# Substitutions in a minibinder against a Cytophagales lipoprotein

The target was a lipoprotein from Cytophagales, possibly a single domain of it.

Target sequence: MRTRPVFRALLLLSAPLFNNCNGQATQTPTHNPLQQIQESHIEANVPDESRFAAFMQRDLEEYFSDDYGKKVTVQWEFLREGATQSGVAYPKYYLWTKIYVGEKFLNEGAVRVAAIEKTTFEVTNFVSIDEIKKKKQDIYLVFPAPVCEKIKAKIH

Starting binder sequence: QEYVKLSLSEQQKLVAFMNKRYAQLVAEKGENSPEAQEVVRVYAEFYTQGDEQGRFPLKTINKIKKLQ

In silico complex, binder last:
Amino acid sequence: MRTRPVFRALLLLSAPLFNNCNGQATQTPTHNPLQQIQESHIEANVPDESRFAAFMQRDLEEYFSDDYGKKVTVQWEFLREGATQSGVAYPKYYLWTKIYVGEKFLNEGAVRVAAIEKTTFEVTNFVSIDEIKKKKQDIYLVFPAPVCEKIKAKIH
Amino acid sequence: QEYVKLSLSEQQKLVAFMNKRYAQLVAEKGENSPEAQEVVRVYAEFYTQGDEQGRFPLKTINKIKKLQ
């Protein structure tokens, strides 16, 4: 069973230009080369909106199916709107996941994925709800603080 | 090549520093100044040389420190 979250990919609109006429002397208010580098990094790696959910679904299921040694289905939801761009090579998304074999619940937890070259979401970390509750992983080392607050709300 | 591992928080601090420094240099010396342009180049290097485990070449980090 596929899960399809209602989500708009936050492609930050590059409102590229308000050009006036030729010989423009005014600095554009949206021109910031550092912000442009950051936005280009996201755009180079995050799949197009039409493919995003399908690739996320495929890659989460592949990761957990390999982990459990059997075909699973994964329900997932965002813990954060949009990717983080904190200076790692690939943008990161943060998800809450629930893993099933058929209708049987197996596990749930927080996932961090890297968006790679518009084609792949690589699971970089999974922290199960049990590991969080037993404090076997300091979640602040894996997830940004606002995401950690969402995780804490989930486990109540 | 030697690498330094930075936490997400440390990376966020470096990004914030470079944004602030750029704004300062643009105000003081202009967008086209060599100093402002160096921040742009180092910022791009930061984003291309870091890996998903938060490892960066030491030389990249040293370039960021030199922007102070």
């Amino acid at each position: 069973m596929r899960t399809r979250p209602v989500f708009r990919a936050l492609l930050l609109l590059s409102a590229p230009l308000f050009n006036n006429c030729n010989g423009q002397a005014t600095q554009t208010p949206t021109h910031n080369p550092l912000q442009q580098i950051q936005e280009s990094h996201i755009e180079a790696n995050v799949p197009d909106e039409s493919r995003f959910a399908a690739f996320m679904q495929r890659d989460l299921e592949e990761y957990f199916s390999d982990d459990y040694g059997k075909k699973v289905t994964v329900q997932w939801e965002f813990l954060r709107e949009g990717a983080t761009q904190s200076g790692v090579a690939y943008p990161k998304y943060y998800l809450w996941t629930k893993i099933y074999v058929g209708e049987k619940f197996l596990n749930e937890g927080a996932v961090r994925v890297a968006a790679i070259e518009k084609t792949t979401f690589e699971v970089t970390n999974f922290v199960s709800i049990d590991e969080i509750k037993k404090k076997k992983q300091d979640i602040y080392l894996v997830f940004p603080a606002p995401v950690c607050e969402k995780i804490k709300a989930k486990i109540h | 090549q030697e690498y330094v591992k930075l936490s997400l928080s440390e990376q966020q601090k470096l990004v914030a520093f470079m944004n602030k420094r750029y704004a300062q240099l643009v105000a003081e010396k202009g967008e086209n100044s060599p100093e402002a342009q160096e921040v742009v180049r180092v910022y791009a290097e930061f984003y291309t040389q870091g890996d998903e485990q938060g490892r960066f070449p030491l030389k990249t980090i040293n370039k960021i420190k030199k922007l102070q």

Every structure and outcome described here was predicted by computation, and none was measured in an experiment.

## Round 1: position 8

With L changed to K at position 8, the binder was predicted to bind the target more strongly. In the binder's first helix, L8 had rested against target S86, whereas K8 only brushed target S86 and A89. Binder Y47 also lost its packing against target G87.

Lysine may have suited a spot beside a polar serine better than leucine did, but the contacts did not explain the gain. This variant became the template, the best design so far, on which further substitutions were made and against which they were judged.

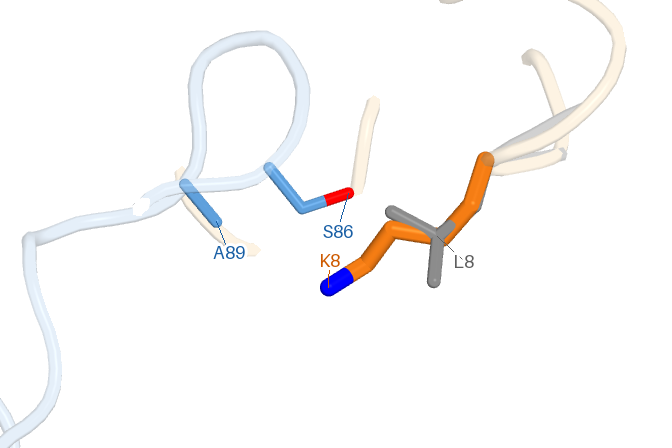
L to K at position 8 near target S86 and A89, with the old binder laid onto the new pose, the old side chain in gray, the new one in orange and target residues in blue. These views use one predicted model apiece and draw its polar contacts as dashes; the text counts only contacts that most of the models share.

## Round 2: position 11

With Q to E at position 11, the modelled interaction lost strength against the template. Binder Q11, in the first helix, had made a hydrogen bond to the backbone of target V88, and the variant could not be placed reliably on the target. Glutamate has nearly the shape of glutamine, but it is charged and lacks the amide's hydrogen-bond donor, so it probably could not keep that bond. Q11 was retained.

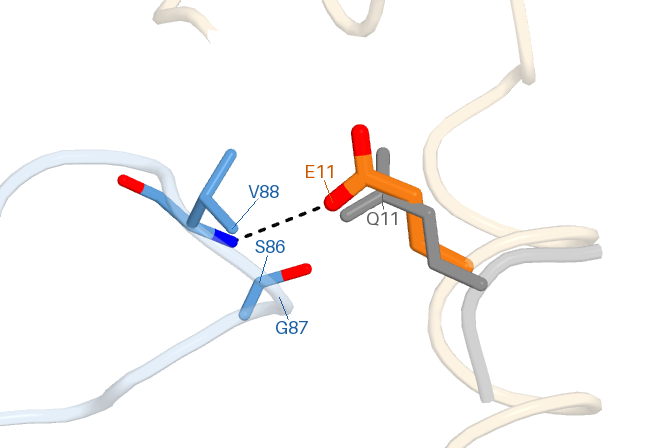
Q to E at position 11, beside target S86, G87 and V88.

## Round 3: positions 50, 52 and 56

The variant combining G to D at position 50, E to A at position 52 and F to Y at position 56 showed a large loss in predicted affinity. In a binder loop, G50 had grazed target V88, while E52 had packed against target A89 and Y90 and hydrogen-bonded to the Y90 backbone. F56, in the binder's second strand, had also lain against target V88.

No dependable pose emerged. Added polarity around the valine may have been costly, but the three effects could not be separated. The template stood.

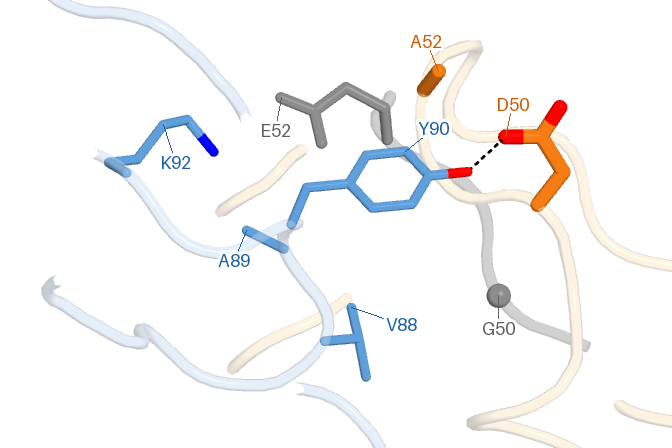
E to A at position 52 and G to D at position 50, with target V88, A89, Y90 and K92.

## Round 4: positions 40, 43 and 56

Binding was next assessed for V to I at position 40, Y to F at position 43 and F to Y at position 56, and the variant was predicted to bind less strongly than the template. Along the binder's second helix, V40 had contacted target P33 and L34, and Y43 had contacted target L34 and I37, all on one hydrophobic stretch of helix. Binder F56 had met target V88.

Each substitution added or removed only a methylene or a hydroxyl group, yet together they left the binder's placement uncertain. No single one could be blamed, and none was kept.

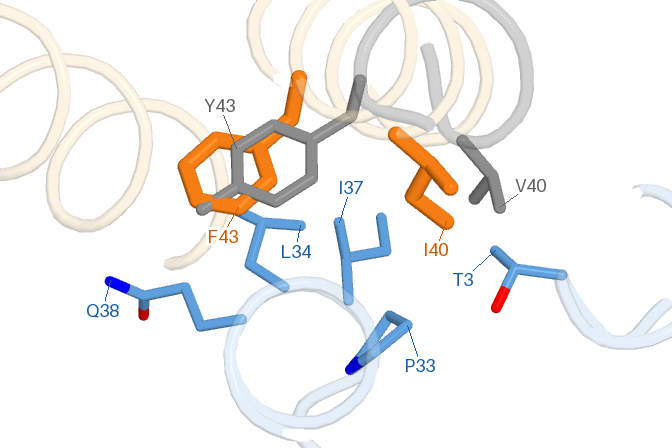
Y to F at position 43 and V to I at position 40, near target P33, L34, I37 and Q38.

## Round 5: positions 11, 46 and 51

Given Q to Y at position 11, F to A at position 46 and D to W at position 51, predicted binding dropped sharply. All three binder residues had bordered target V88: Q11 bonded to its backbone, F46 packed against it from the second helix, and D51 touched it lightly from the loop.

The variant had no trustworthy pose and was set aside. Removing one ring while adding two others plausibly disrupted the fit around the valine.

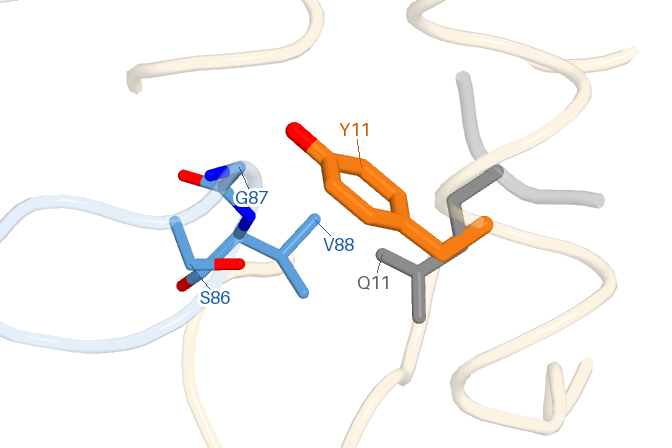
Q to Y at position 11, with target S86, G87 and V88.

## Round 6: positions 19, 46 and 50

Edited by N to L at position 19, F to Y at position 46 and G to A at position 50, the binder was expected to bind far less strongly. N19, in the binder's first helix, had leaned on target L34, while binder F46 and G50 had sat by target V88.

Leucine beside leucine looked chemically reasonable, but any benefit could have been hidden by the new hydroxyl and methyl groups near the valine. Without a reliable pose the cause remained open, and the template was unchanged.

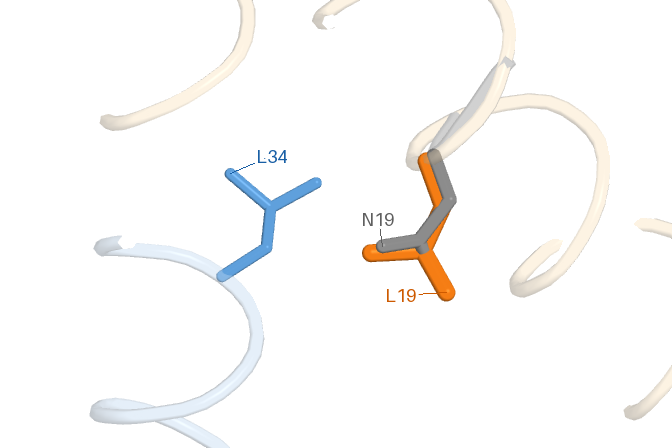
N to L at position 19 beside target L34, with the variant laid onto the template's pose.

## Round 7: positions 11, 40 and 56

With Q to I at position 11, V to I at position 40 and F to Y at position 56, the computed interaction lost much of the template's strength. The original residues had supplied the hydrogen bond to target V88 and packing against target P33, L34 and V88.

The variant could not be positioned with confidence and was dropped. An isoleucine side chain cannot hydrogen-bond, which offered one explanation, although the other two substitutions had also appeared in the weaker variant of round 4.

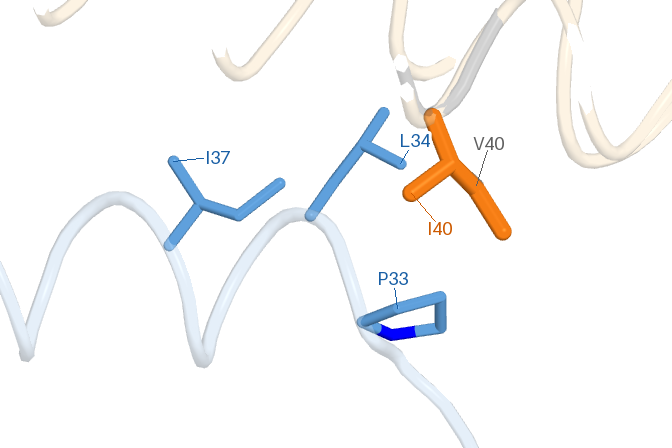
V to I at position 40 near target P33, L34 and I37, with the variant laid onto the template's pose.

## Round 8: positions 22, 46 and 52

Together, Y to F at position 22, F to Y at position 46 and E to D at position 52 brought a loss in predicted affinity. Binder Y22, in the first helix, had covered target P33 and L34. Binder F46 had met target V88, and binder E52 had reached target A89 and Y90.

The new contacts were uncertain. This was the second weaker variant with tyrosine at position 46, hinting that a hydroxyl was unwelcome there, though neither variant isolated it. The template was kept.

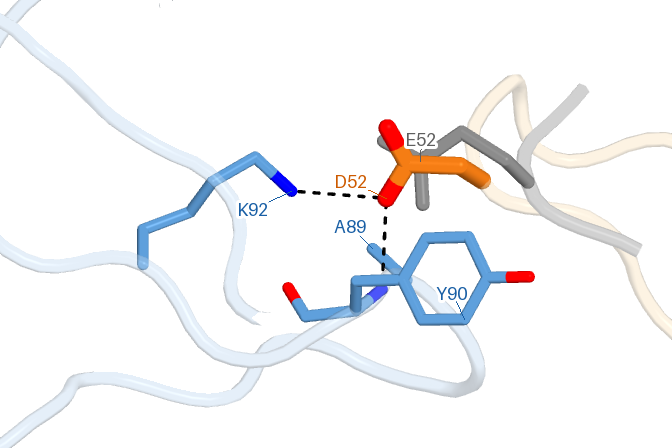
E to D at position 52, with target A89, Y90 and K92.

## Round 9: position 31

When E to A at position 31 was assessed, the variant was predicted to bind about as strongly as the template. Binder E31, in a loop, had only skimmed target H31, and alanine made no consistent target contact. The position apparently lay at the fringe of the interface, where removing a charge mattered little. The substitution was not adopted.

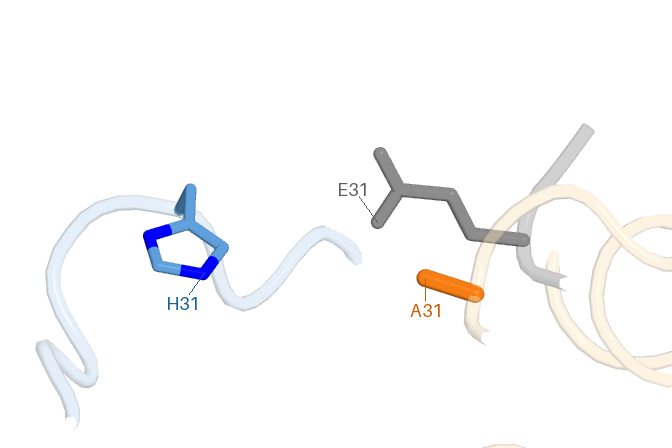
E to A at binder position 31, beside target H31.

## Round 10: positions 22, 46 and 52

Given Y to H at position 22, F to L at position 46 and E to R at position 52, modelled binding stayed roughly level. Binder H22 still lay against target P33 and L34, and binder L46 against target V88. Binder R52 packed against target Y90 and I116 without the earlier backbone hydrogen bond, and binder V15 gained contact with target G87.

A different ring at position 22 and a smaller hydrophobic residue at position 46 seemed adequate, although gains and losses could have cancelled. The template stayed as it was.

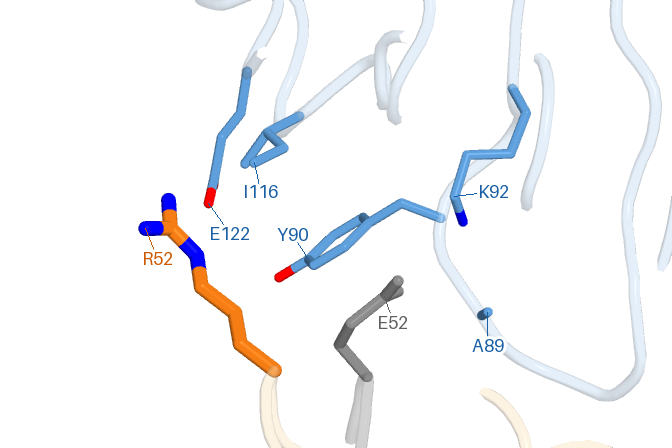
E to R at position 52, with target A89, Y90, K92, I116 and E122.

## Round 11: position 11

With Q changed to L at position 11, the binder was predicted to bind far less strongly. Leucine offered no polar group to replace the hydrogen bond from binder Q11 to the target V88 backbone, and no convincing pose was found.

Together with round 2, this single substitution suggested that the amide itself mattered, since neither an acid nor a hydrocarbon of similar size could stand in for it. Q11 remained.

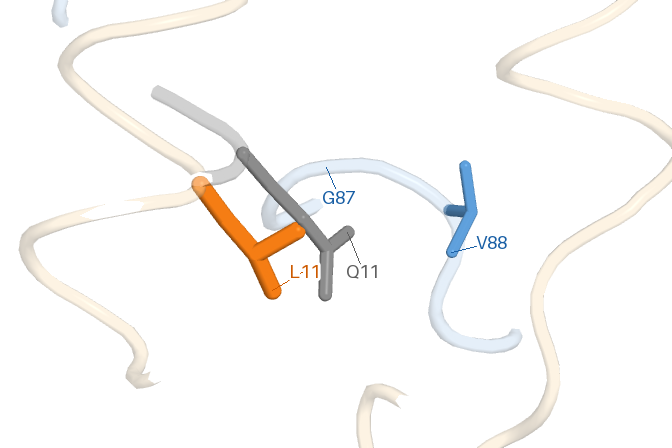
Q to L at position 11, beside target G87 and V88.

## Round 12: position 43

With Y to L at position 43, the modelled interaction became much weaker than the template's. Binder Y43 had spanned target L34 and I37, and the leucine variant had no well-defined placement.

Hydrophobicity alone appeared insufficient here. The reach and flat face of the ring, and perhaps its hydroxyl, probably fitted this helix better than a short branched chain did. Y43 was retained.

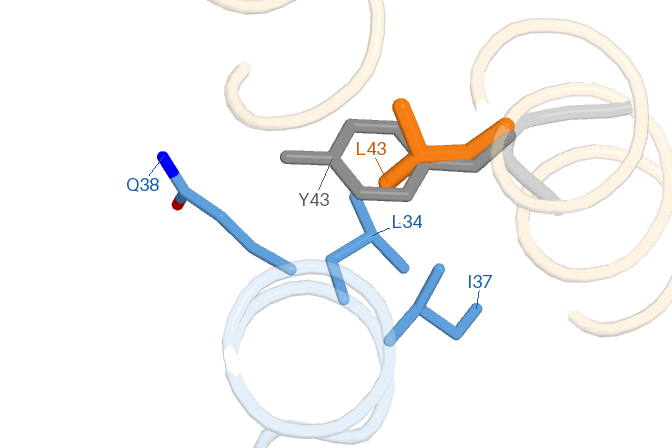
Y to L at position 43 near target L34, I37 and Q38, with the variant laid onto the template's pose.

## Round 13: position 50

The variant with G to N at position 50 showed a loss in computed affinity. Binder G50 had made only glancing contact with target V88, and the variant's pose was unreliable, so the contacts explained little.

Glycine fits tight spaces and allows unusual backbone angles. A need for either property would also agree with the losses in rounds 3 and 6, where aspartate and alanine had occupied this position. G50 stayed.

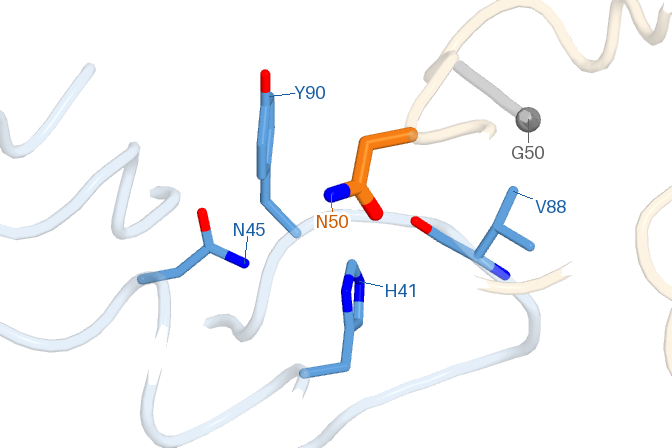
G to N at position 50 near target H41, N45, V88 and Y90, with the variant laid onto the template's pose.

## Round 14: position 52

Binding was assessed for E to L at position 52, and the variant was expected to bind about as strongly as the template. Leucine kept the packing against target Y90 and touched target R2, but gave up the contact with target A89 and the backbone hydrogen bond. Binder Y47 also lost contact with target V88.

As in round 10, neither the negative charge nor that hydrogen bond seemed essential in this pose. The template kept E52.

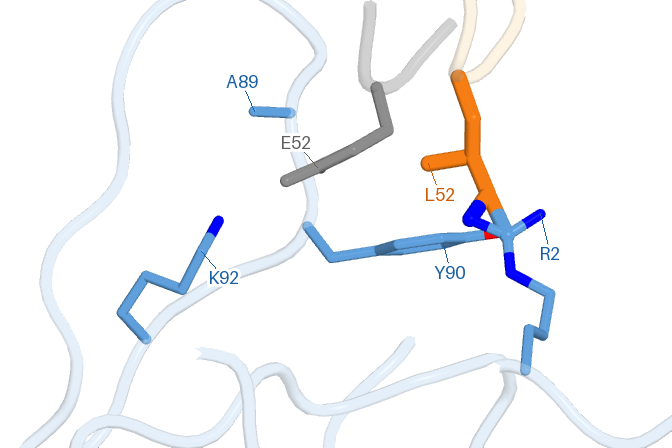
E to L at position 52, with target R2, A89, Y90 and K92.

## Round 15: positions 19, 44 and 49

Given N to Q at position 19, A to K at position 44 and Q to M at position 49, predicted binding rose greatly. Binder N19 had packed against target L34, whereas the longer Q19 hydrogen-bonded to target Q38. In the binder's second helix, K44 kept alanine's contact with target I37 and extended to target I116, presumably using its long hydrocarbon stem. Binder Q49 had lacked a stable partner, but M49 lay against target T124 and hydrogen-bonded through its own backbone to target R112.

The pose also shifted. Binder Y3 gained a hydrogen bond to target N125, while binder K8 and Q11 gained packing against target G87 and V88, respectively. Binder Y47 left target H41, and binder E52 moved from target Y90 to hydrogen-bond with target T84 and Y94.

Longer side chains may have let the binder engage more of the target's strands, but no substitution could be credited alone. All three entered the template.

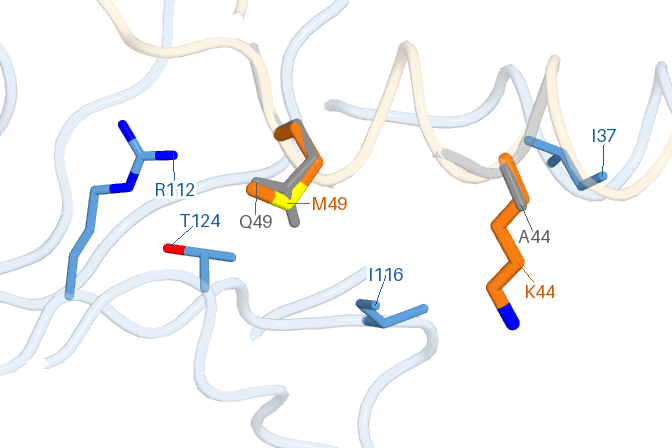
A to K at position 44 and Q to M at position 49 near target I37, R112, I116 and T124, with the old binder laid onto the new pose.

## Round 16: positions 11, 49 and 51

Edited by Q to E at position 11, M to I at position 49 and D to N at position 51, the binder was predicted to bind far less strongly than the new template. There, binder Q11 had engaged target V88, binder M49 had met target T124 and R112, and binder D51 had formed a salt bridge with that same arginine.

No secure pose was obtained. Asparagine removed the charge needed for the salt bridge, branched isoleucine may have fitted less well than flexible methionine, and E11 had already been unfavorable alone. Their shares of the loss were unknown, and none was carried forward.

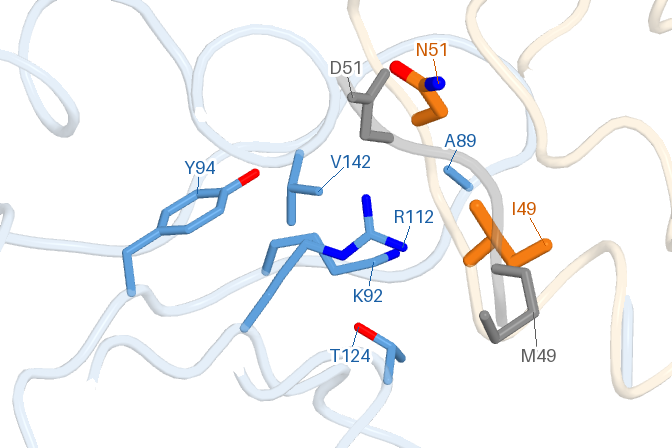
D to N at position 51 and M to I at position 49 near target K92, Y94, R112 and T124, with the variant laid onto the template's pose.

## The final design and the target's preferences

The best design came from round 15 and was predicted to bind far more strongly than the starting binder. It carried L to K at position 8, N to Q at position 19, A to K at position 44 and Q to M at position 49, and its interface was modelled with confidence.

Final binder sequence: QEYVKLSKSEQQKLVAFMQKRYAQLVAEKGENSPEAQEVVRVYKEFYTMGDEQGRFPLKTINKIKKLQ

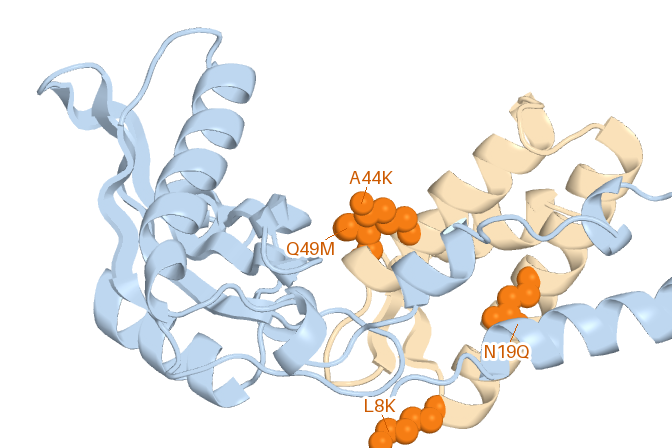
The whole final complex, with the target in pale blue, the binder in pale orange and the side chains that differ from the start as orange spheres.

The predictions favored a binder that engaged three regions of the target. At the loop around target V88, they favored glutamine at binder position 11 to bond with the backbone, nonpolar side chains at positions 46 and 56, and glycine at position 50. Lysine was preferred to leucine at position 8.

On the target helix bearing P33, L34, I37 and Q38, they favored tyrosine at binder position 43, supported by a ring at position 22, valine at position 40 and glutamine at position 19. Binder Y47 bridged this helix and the loop, though it was never substituted.

Toward the target strands bearing R112, I116 and T124, they favored long side chains at binder positions 44 and 49, tested as a set with Q19, and an acid at position 51 facing the arginine. The evidence for positions 22, 40, 46, 51 and 56 likewise came only from combined substitutions.

Binder positions 31 and 52 tolerated change in the earlier pose. The predictions argued most clearly against replacing the amide of binder Q11, reducing Y43 to leucine or adding a side chain at G50, and more tentatively against tyrosine at positions 46 and 56.